A minibinder for a Citrobacter PapB/FocB family regulator

The starting design is a helical minibinder of 68 residues that lays three of its helices against a PapB/FocB family transcriptional regulator of fimbrial expression from Citrobacter.

Starting design: MMSMLEHLIDMARHVLDGASGEMKRRPDALAEEFARRFFEDEEEEEEESLEETAAELFRRAIKVLLSE

Target: KLQLLPGSLTPREFELFIALSSIRSKNAICALKDYYVNGHSRNTVCINNNVSQGYLSLKIKECAILNGKINALFNVYHKKHDIKISSDVL

This is the structural model for those sequences.
Amino acid sequence: KLQLLPGSLTPREFELFIALSSIRSKNAICALKDYYVNGHSRNTVCINNNVSQGYLSLKIKECAILNGKINALFNVYHKKHDIKISSDVL
Amino acid sequence: MMSMLEHLIDMARHVLDGASGEMKRRPDALAEEFARRFFEDEEEEEEESLEETAAELFRRAIKVLLSE
């Protein structure tokens, strides 16, 4: 299960997560990296990246929504993994 | 987390490796076909929105692999 806690992501995990998202703004990506990878508080992230609390909160919510979609897909994957994936391509 | 994101990329890699050369040129079509096959069994009523979600995520995963 994917958990989006501050400081919980490695740089590689964060890059994969962002690539799966619709987030493309450099400012948003830098702020979110500071939050999820470096584990800084919301206030510290805002200061470090010159972004408002409201902007950061919006982007965190977008990440939480993506996290929920990934978890939902993975629940289905677990139920059908051995049957569908094995028969499909291997 | 490592297992989930890497599993999604790995599934996309398997699909891409098994795809014909022509299908590799059409990542959107490939993602939609894989998502459709993923939910081909009888869970019809609730799978439609999740199938669209899966197609979107597979599309993005395939694009990641093609850009590497």

Binder helix 1 sets Leu5, Leu8 and Ile9 on a hydrophobic patch formed by target Leu16, Phe17 and Leu20. Helix 3 brings Phe38 and Phe39 to the surface around target Val76. Helix 4 lies along target Lys69, Ile70 and Ala72, and its Arg60 hydrogen bonds to the backbone of target Leu20.

All structures and changes in binding here are predictions, not measurements. Each variant is made from, and compared with, the best design so far, called the template. Substitutions are always in the binder, and carry forward only when a variant becomes the template.

If I9F and F39M are made, the binder is predicted to bind better. Ile9 touches only target Leu16, while the larger Phe9 also reaches Leu20, plausibly burying more hydrophobic surface. Met39 keeps the contact with target Val76. The pair shares the credit, and this variant becomes the template.

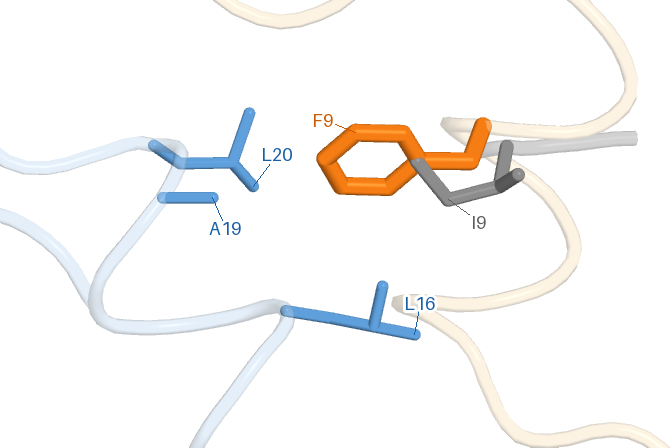
I9F near target Leu16, Ala19 and Leu20, with the old side chain gray, the new one orange and target residues blue. These views use one predicted model apiece and draw its polar contacts as dashes; the description keeps to bonds found in a majority of the models.

The variant with F9M, H14V and L50Y is modelled as a far weaker binder. In the template, Phe9 covers target Leu16 and Leu20, His14 meets target Ile85, and Leu50 rests on target Ala72 and Val76. The variant cannot be placed reliably on the target, so the cause stays open.

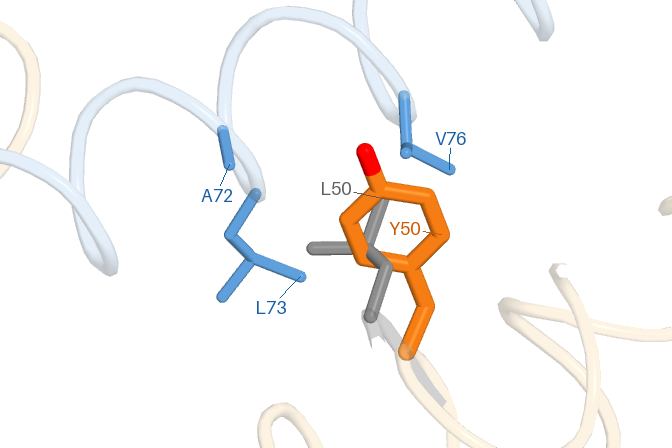
L50Y beside target Ala72, Leu73 and Val76.

Modelling S3D with D41M suggests much poorer binding. Both sit in loops, where Ser3 grazes target Glu13 and Asp41 forms a salt bridge with target Lys80. No dependable complex emerges, but placing an acid near an acid and removing a charge pair could both hurt.

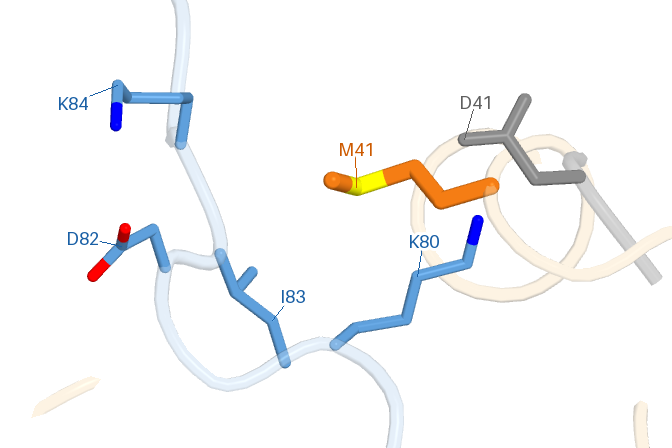
D41M near target Lys80, Asp82, Ile83 and Lys84.

With H7M and M39N, the binder is expected to bind worse. His7 lies against target Phe74 and Met39 against target Val76, and where their replacements sit is uncertain. Polar asparagine may be a poor partner for the valine.

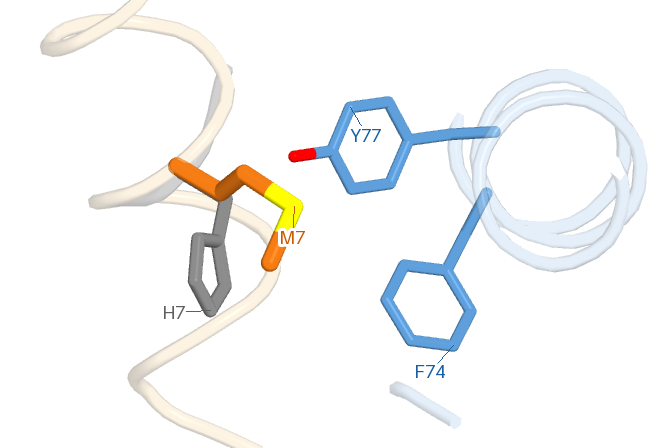
H7M beside target Phe74 and Tyr77.

The variant carrying M4P and F38L is the stronger binder in prediction. Pro4, at the start of helix 1, keeps target Phe74 but gives up Lys1 and Leu2. Leu38 retains target Val76, Tyr77 and a backbone hydrogen bond to Lys80, while losing Leu73 and Ile83. These losses do not explain the gain, though a new hydrogen bond from binder Arg60 to the backbone of target Ser21 may contribute. This becomes the template.

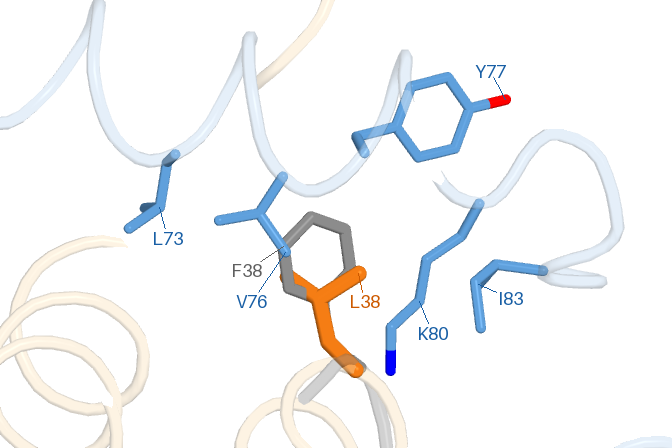
F38L among target Leu73, Val76, Tyr77, Lys80 and Ile83.

The prediction for M39S with R60E points to poorer binding. Ser39 leaves target Val76 and only brushes Lys80. Glu60 still touches target Leu20 but loses arginine's hydrogen bonds to the Leu20 and Ser21 backbone, as expected of a carboxylate, which cannot donate to carbonyl oxygens.

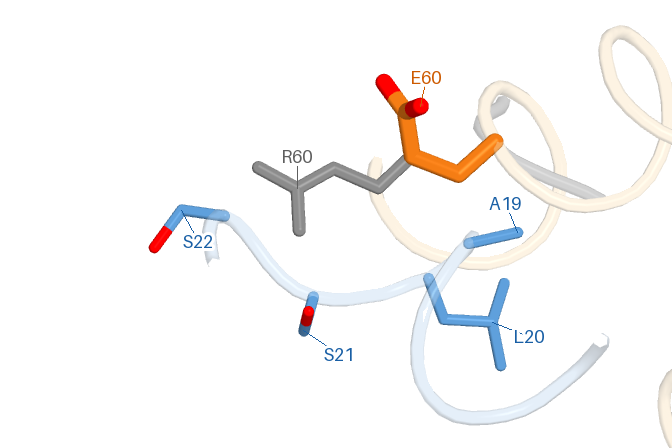
R60E beside target Ala19, Leu20, Ser21 and Ser22.

If A54L and R60I are made, predicted binding is far worse. Leu54 meets target Leu73 just as alanine does. Ile60 keeps target Leu20 but drops Ser22 and both backbone hydrogen bonds. Extra packing elsewhere, including binder Leu8 and Met11 on target Leu73, apparently does not compensate.

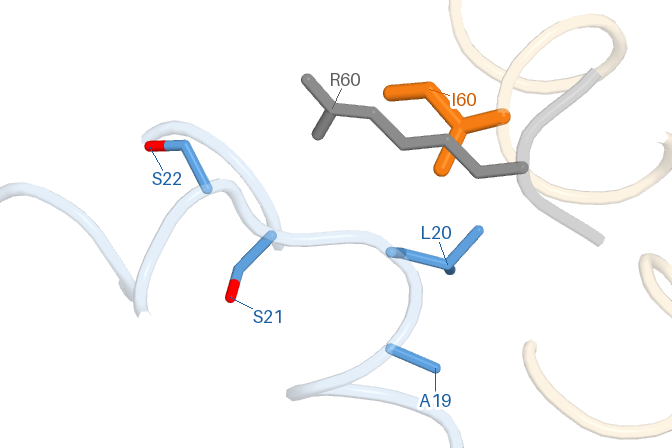
R60I beside target Ala19, Leu20, Ser21 and Ser22.

Built with L5F and L38Y, the variant is computed to be the weaker binder. Phe5 adds target Leu16 and Ile70 to leucine's contacts with Glu13 and Phe17. Tyr38 trades the bond to target Lys80 for hydrogen bonds to the Leu73 and Tyr77 backbone. The larger rings may shift the fit, since binder Arg60 loses its bond to target Ser21.

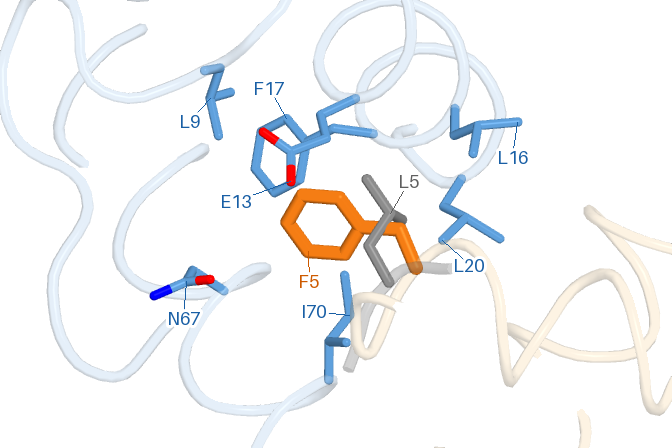
L5F among target Glu13, Leu16, Phe17 and Ile70.

Modelling L5F with A61L suggests much poorer binding. Phe5 here adds target Leu9 and Ile70, and Leu61 presses on target Leu20, which alanine hardly reaches. Binder Leu8 switches from target Leu20 to Ile70, so the added bulk may be crowding an already filled patch.

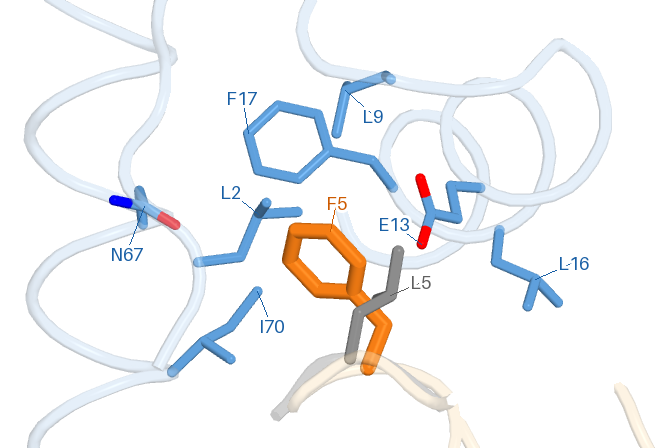
L5F among target Leu9, Glu13, Phe17 and Ile70.

With D10E and R60H, the binder is expected to bind worse. Neither acid at position 10 has a lasting target contact. His60 keeps the hydrogen bond to target Leu20 but loses Ser21 and Ser22, which suggests that arginine's reach matters along this loop.

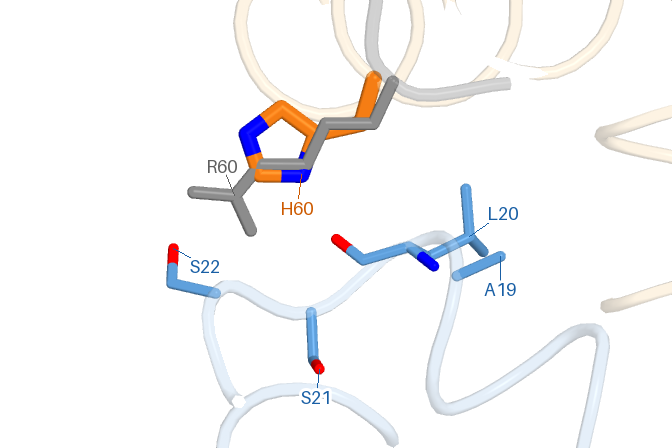
R60H beside target Ala19, Leu20, Ser21 and Ser22.

The H7W and L50I variant is predicted to be about as strong as the template, which stays. Trp7 adds target Leu73 to histidine's contacts with Phe74 and Tyr77. Position 50 moves from target Leu73 to Val76, which binder Met39 releases. The packing seems mostly to be redistributed.

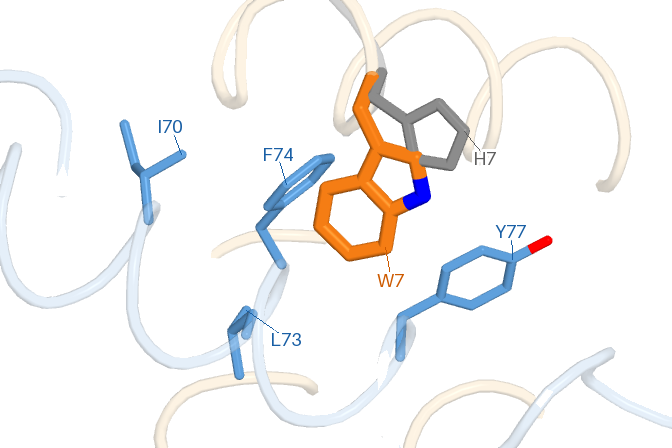
H7W near target Ile70, Leu73, Phe74 and Tyr77.

Computation for L38I with M39L suggests poorer binding. Leu39 holds target Val76 as methionine does. Ile38 keeps target Tyr77 but loses Val76 and the backbone bond to Lys80, perhaps because a side chain branching close to the backbone fits less well here.

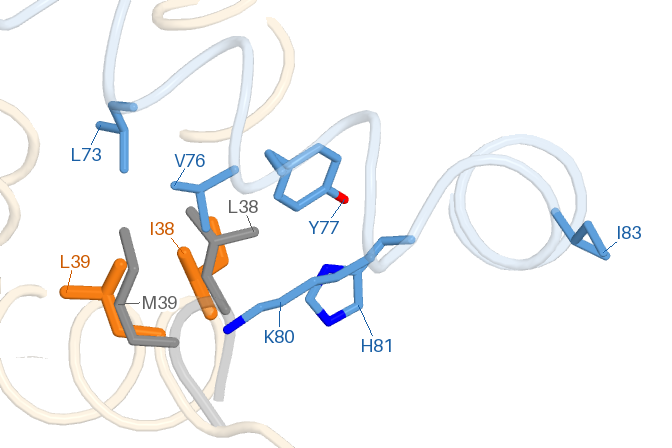
L38I and M39L near target Val76, Tyr77 and Lys80.

If H14S, E47A and T53I are made, the binder is predicted to bind better. Positions 14 and 47 have no persistent target contact before or after. Ile53, like threonine, lies on target Lys69, and binder Leu57 now joins it. Isoleucine may better suit the lysine's hydrocarbon stem, though its effect is not isolated. All three enter the template.

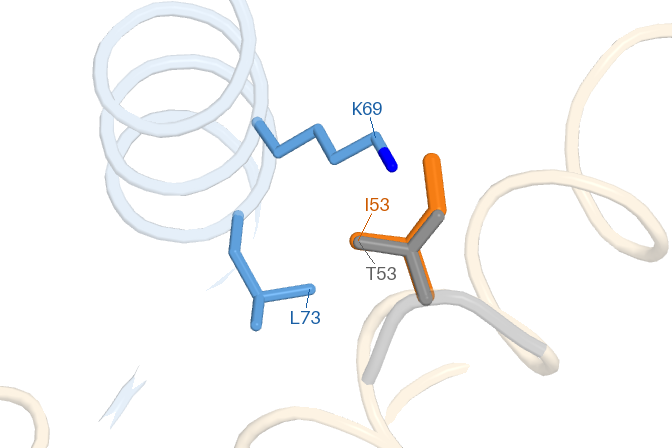
T53I beside target Lys69 and Leu73.

The variant with H7A and F9W is modelled as the stronger binder. Trp9 keeps target Leu16 and Leu20, adds Ala19, and hydrogen bonds to the Leu16 backbone, presumably through the ring NH that phenylalanine lacks. Ala7 touches target Tyr77 as well as Phe74, perhaps because its small size allows a closer approach. Binder Arg60 now touches target Ser21 without a hydrogen bond. Both substitutions join the template.

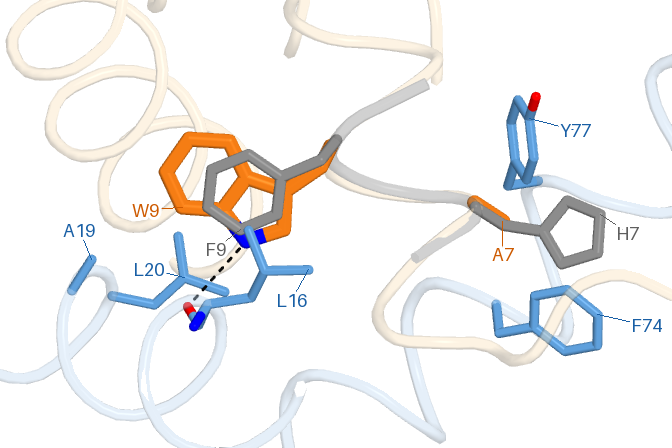
F9W and H7A with target Leu16, Ala19, Leu20, Phe74 and Tyr77.

Modelling V15E, M23G and R37G suggests much poorer binding. Position 15 has no stable target contact either way. Gly23 loses methionine's contact with target Leu90, and Gly37 exchanges packing on target Ile85 for a backbone bond to Lys80. Binder Glu42 loses its salt bridge to that lysine. The flexible glycines may also loosen helices 2 and 3.

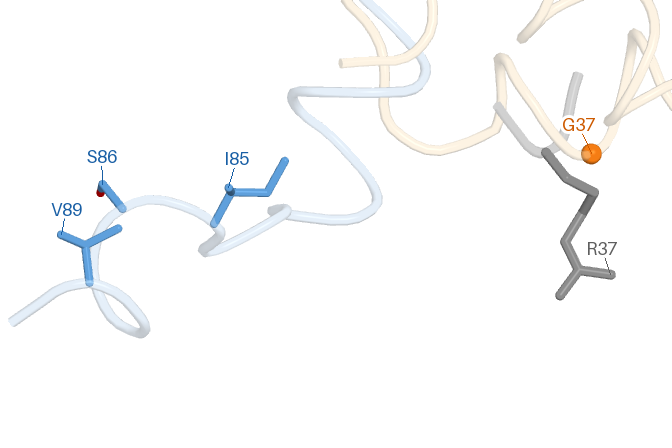
R37G near target Ile85, Ser86 and Val89.

With E6Q and E68Q, the binder is expected to bind about equally well, and the template stays. Gln6 removes a like-charge pairing with target Glu13 and just skims Leu16, while position 68 remains out of regular contact. That repulsion appears to cost little.

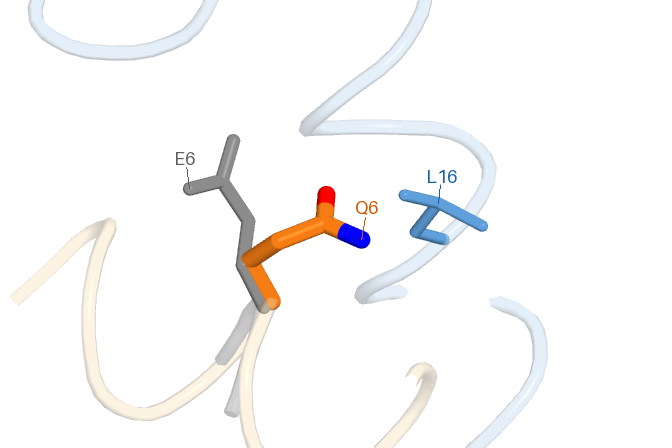
E6Q beside target Leu16.

The variant combining L5M, I53W and R60T is the weaker binder in prediction. Met5 loses target Phe17, and Trp53 keeps target Lys69 but swaps Leu73 for Ala72. The short Thr60 touches target Leu20 without the hydrogen bond and no longer reaches Ser21 or Ser22. Any of these could be responsible.

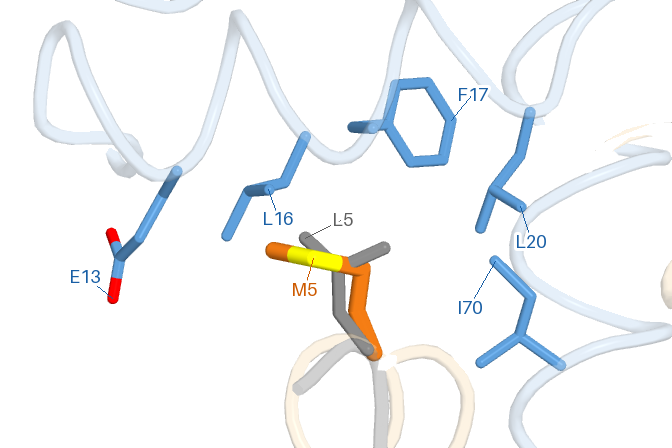
L5M among target Glu13, Leu16, Phe17, Leu20 and Ile70.

The prediction for A29I with E33N suggests essentially unchanged binding, so neither is kept. Ile29 loses alanine's faint touch on target Leu90, and Asn33 loses glutamate's contact with target Val89. These contacts near the end of the target chain probably add little.

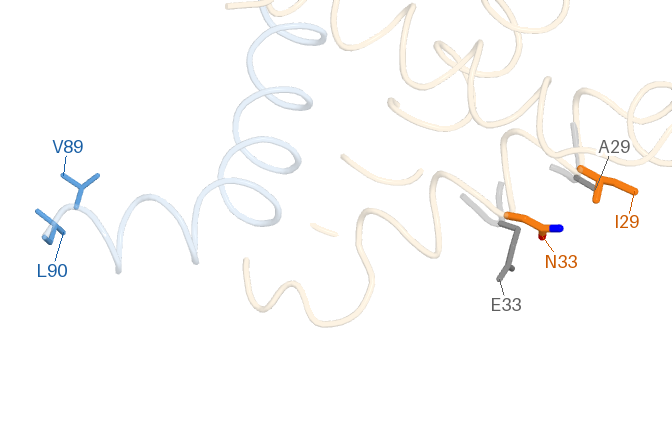
E33N and A29I near target Val89 and Leu90.

If P4A and E33I are made, predicted binding is far worse. Ala4 touches target Phe74 as proline does. Ile33 loses target Val89, but so does Asn33 without apparent penalty. The contacts do not explain this result, though proline's rigidity may help shape the start of helix 1.

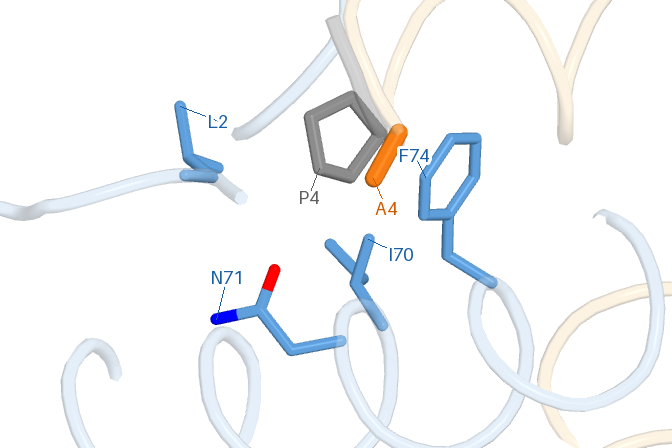
P4A near target Leu2, Ile70, Asn71 and Phe74.

The best design overall is the template produced by H7A and F9W. Relative to the start, it carries M4P, H7A, I9W, H14S, F38L, F39M, E47A and T53I. It is predicted to bind far better, with a confidently modelled interface.

Final design: MMSPLEALWDMARSVLDGASGEMKRRPDALAEEFARRLMEDEEEEEAESLEEIAAELFRRAIKVLLSE

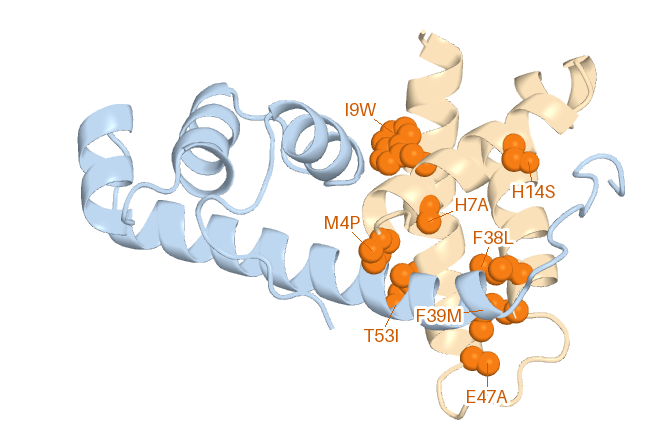
The final complex, with the target pale blue, the binder pale orange and side chains that differ from the start as orange spheres.

Against this target, the predictions favor well-fitted hydrophobic packing supported by hydrogen bonds to the target backbone. On the patch around target Leu16 and Leu20, they favor binder Leu5 and Leu8 with an aromatic residue at position 9, preferably tryptophan. Arginine is preferred at binder position 60, where it bonds to target Leu20 and reaches Ser21 and Ser22. Every variant replacing it has poorer predicted binding.

Along the target stretch from Lys69 to Lys80, the favored binder has proline at 4, alanine at 7, leucine at 38, methionine at 39 and isoleucine at 53, with Glu42 and Glu56 pairing with target Lys80 and Lys69 respectively. The predictions argue against phenylalanine or methionine at 5, tyrosine or isoleucine at 38, small polar residues at 39, and glycines within the helices. Since substitutions always come in groups, each preference is an inference, and added contacts alone do not guarantee better predicted binding.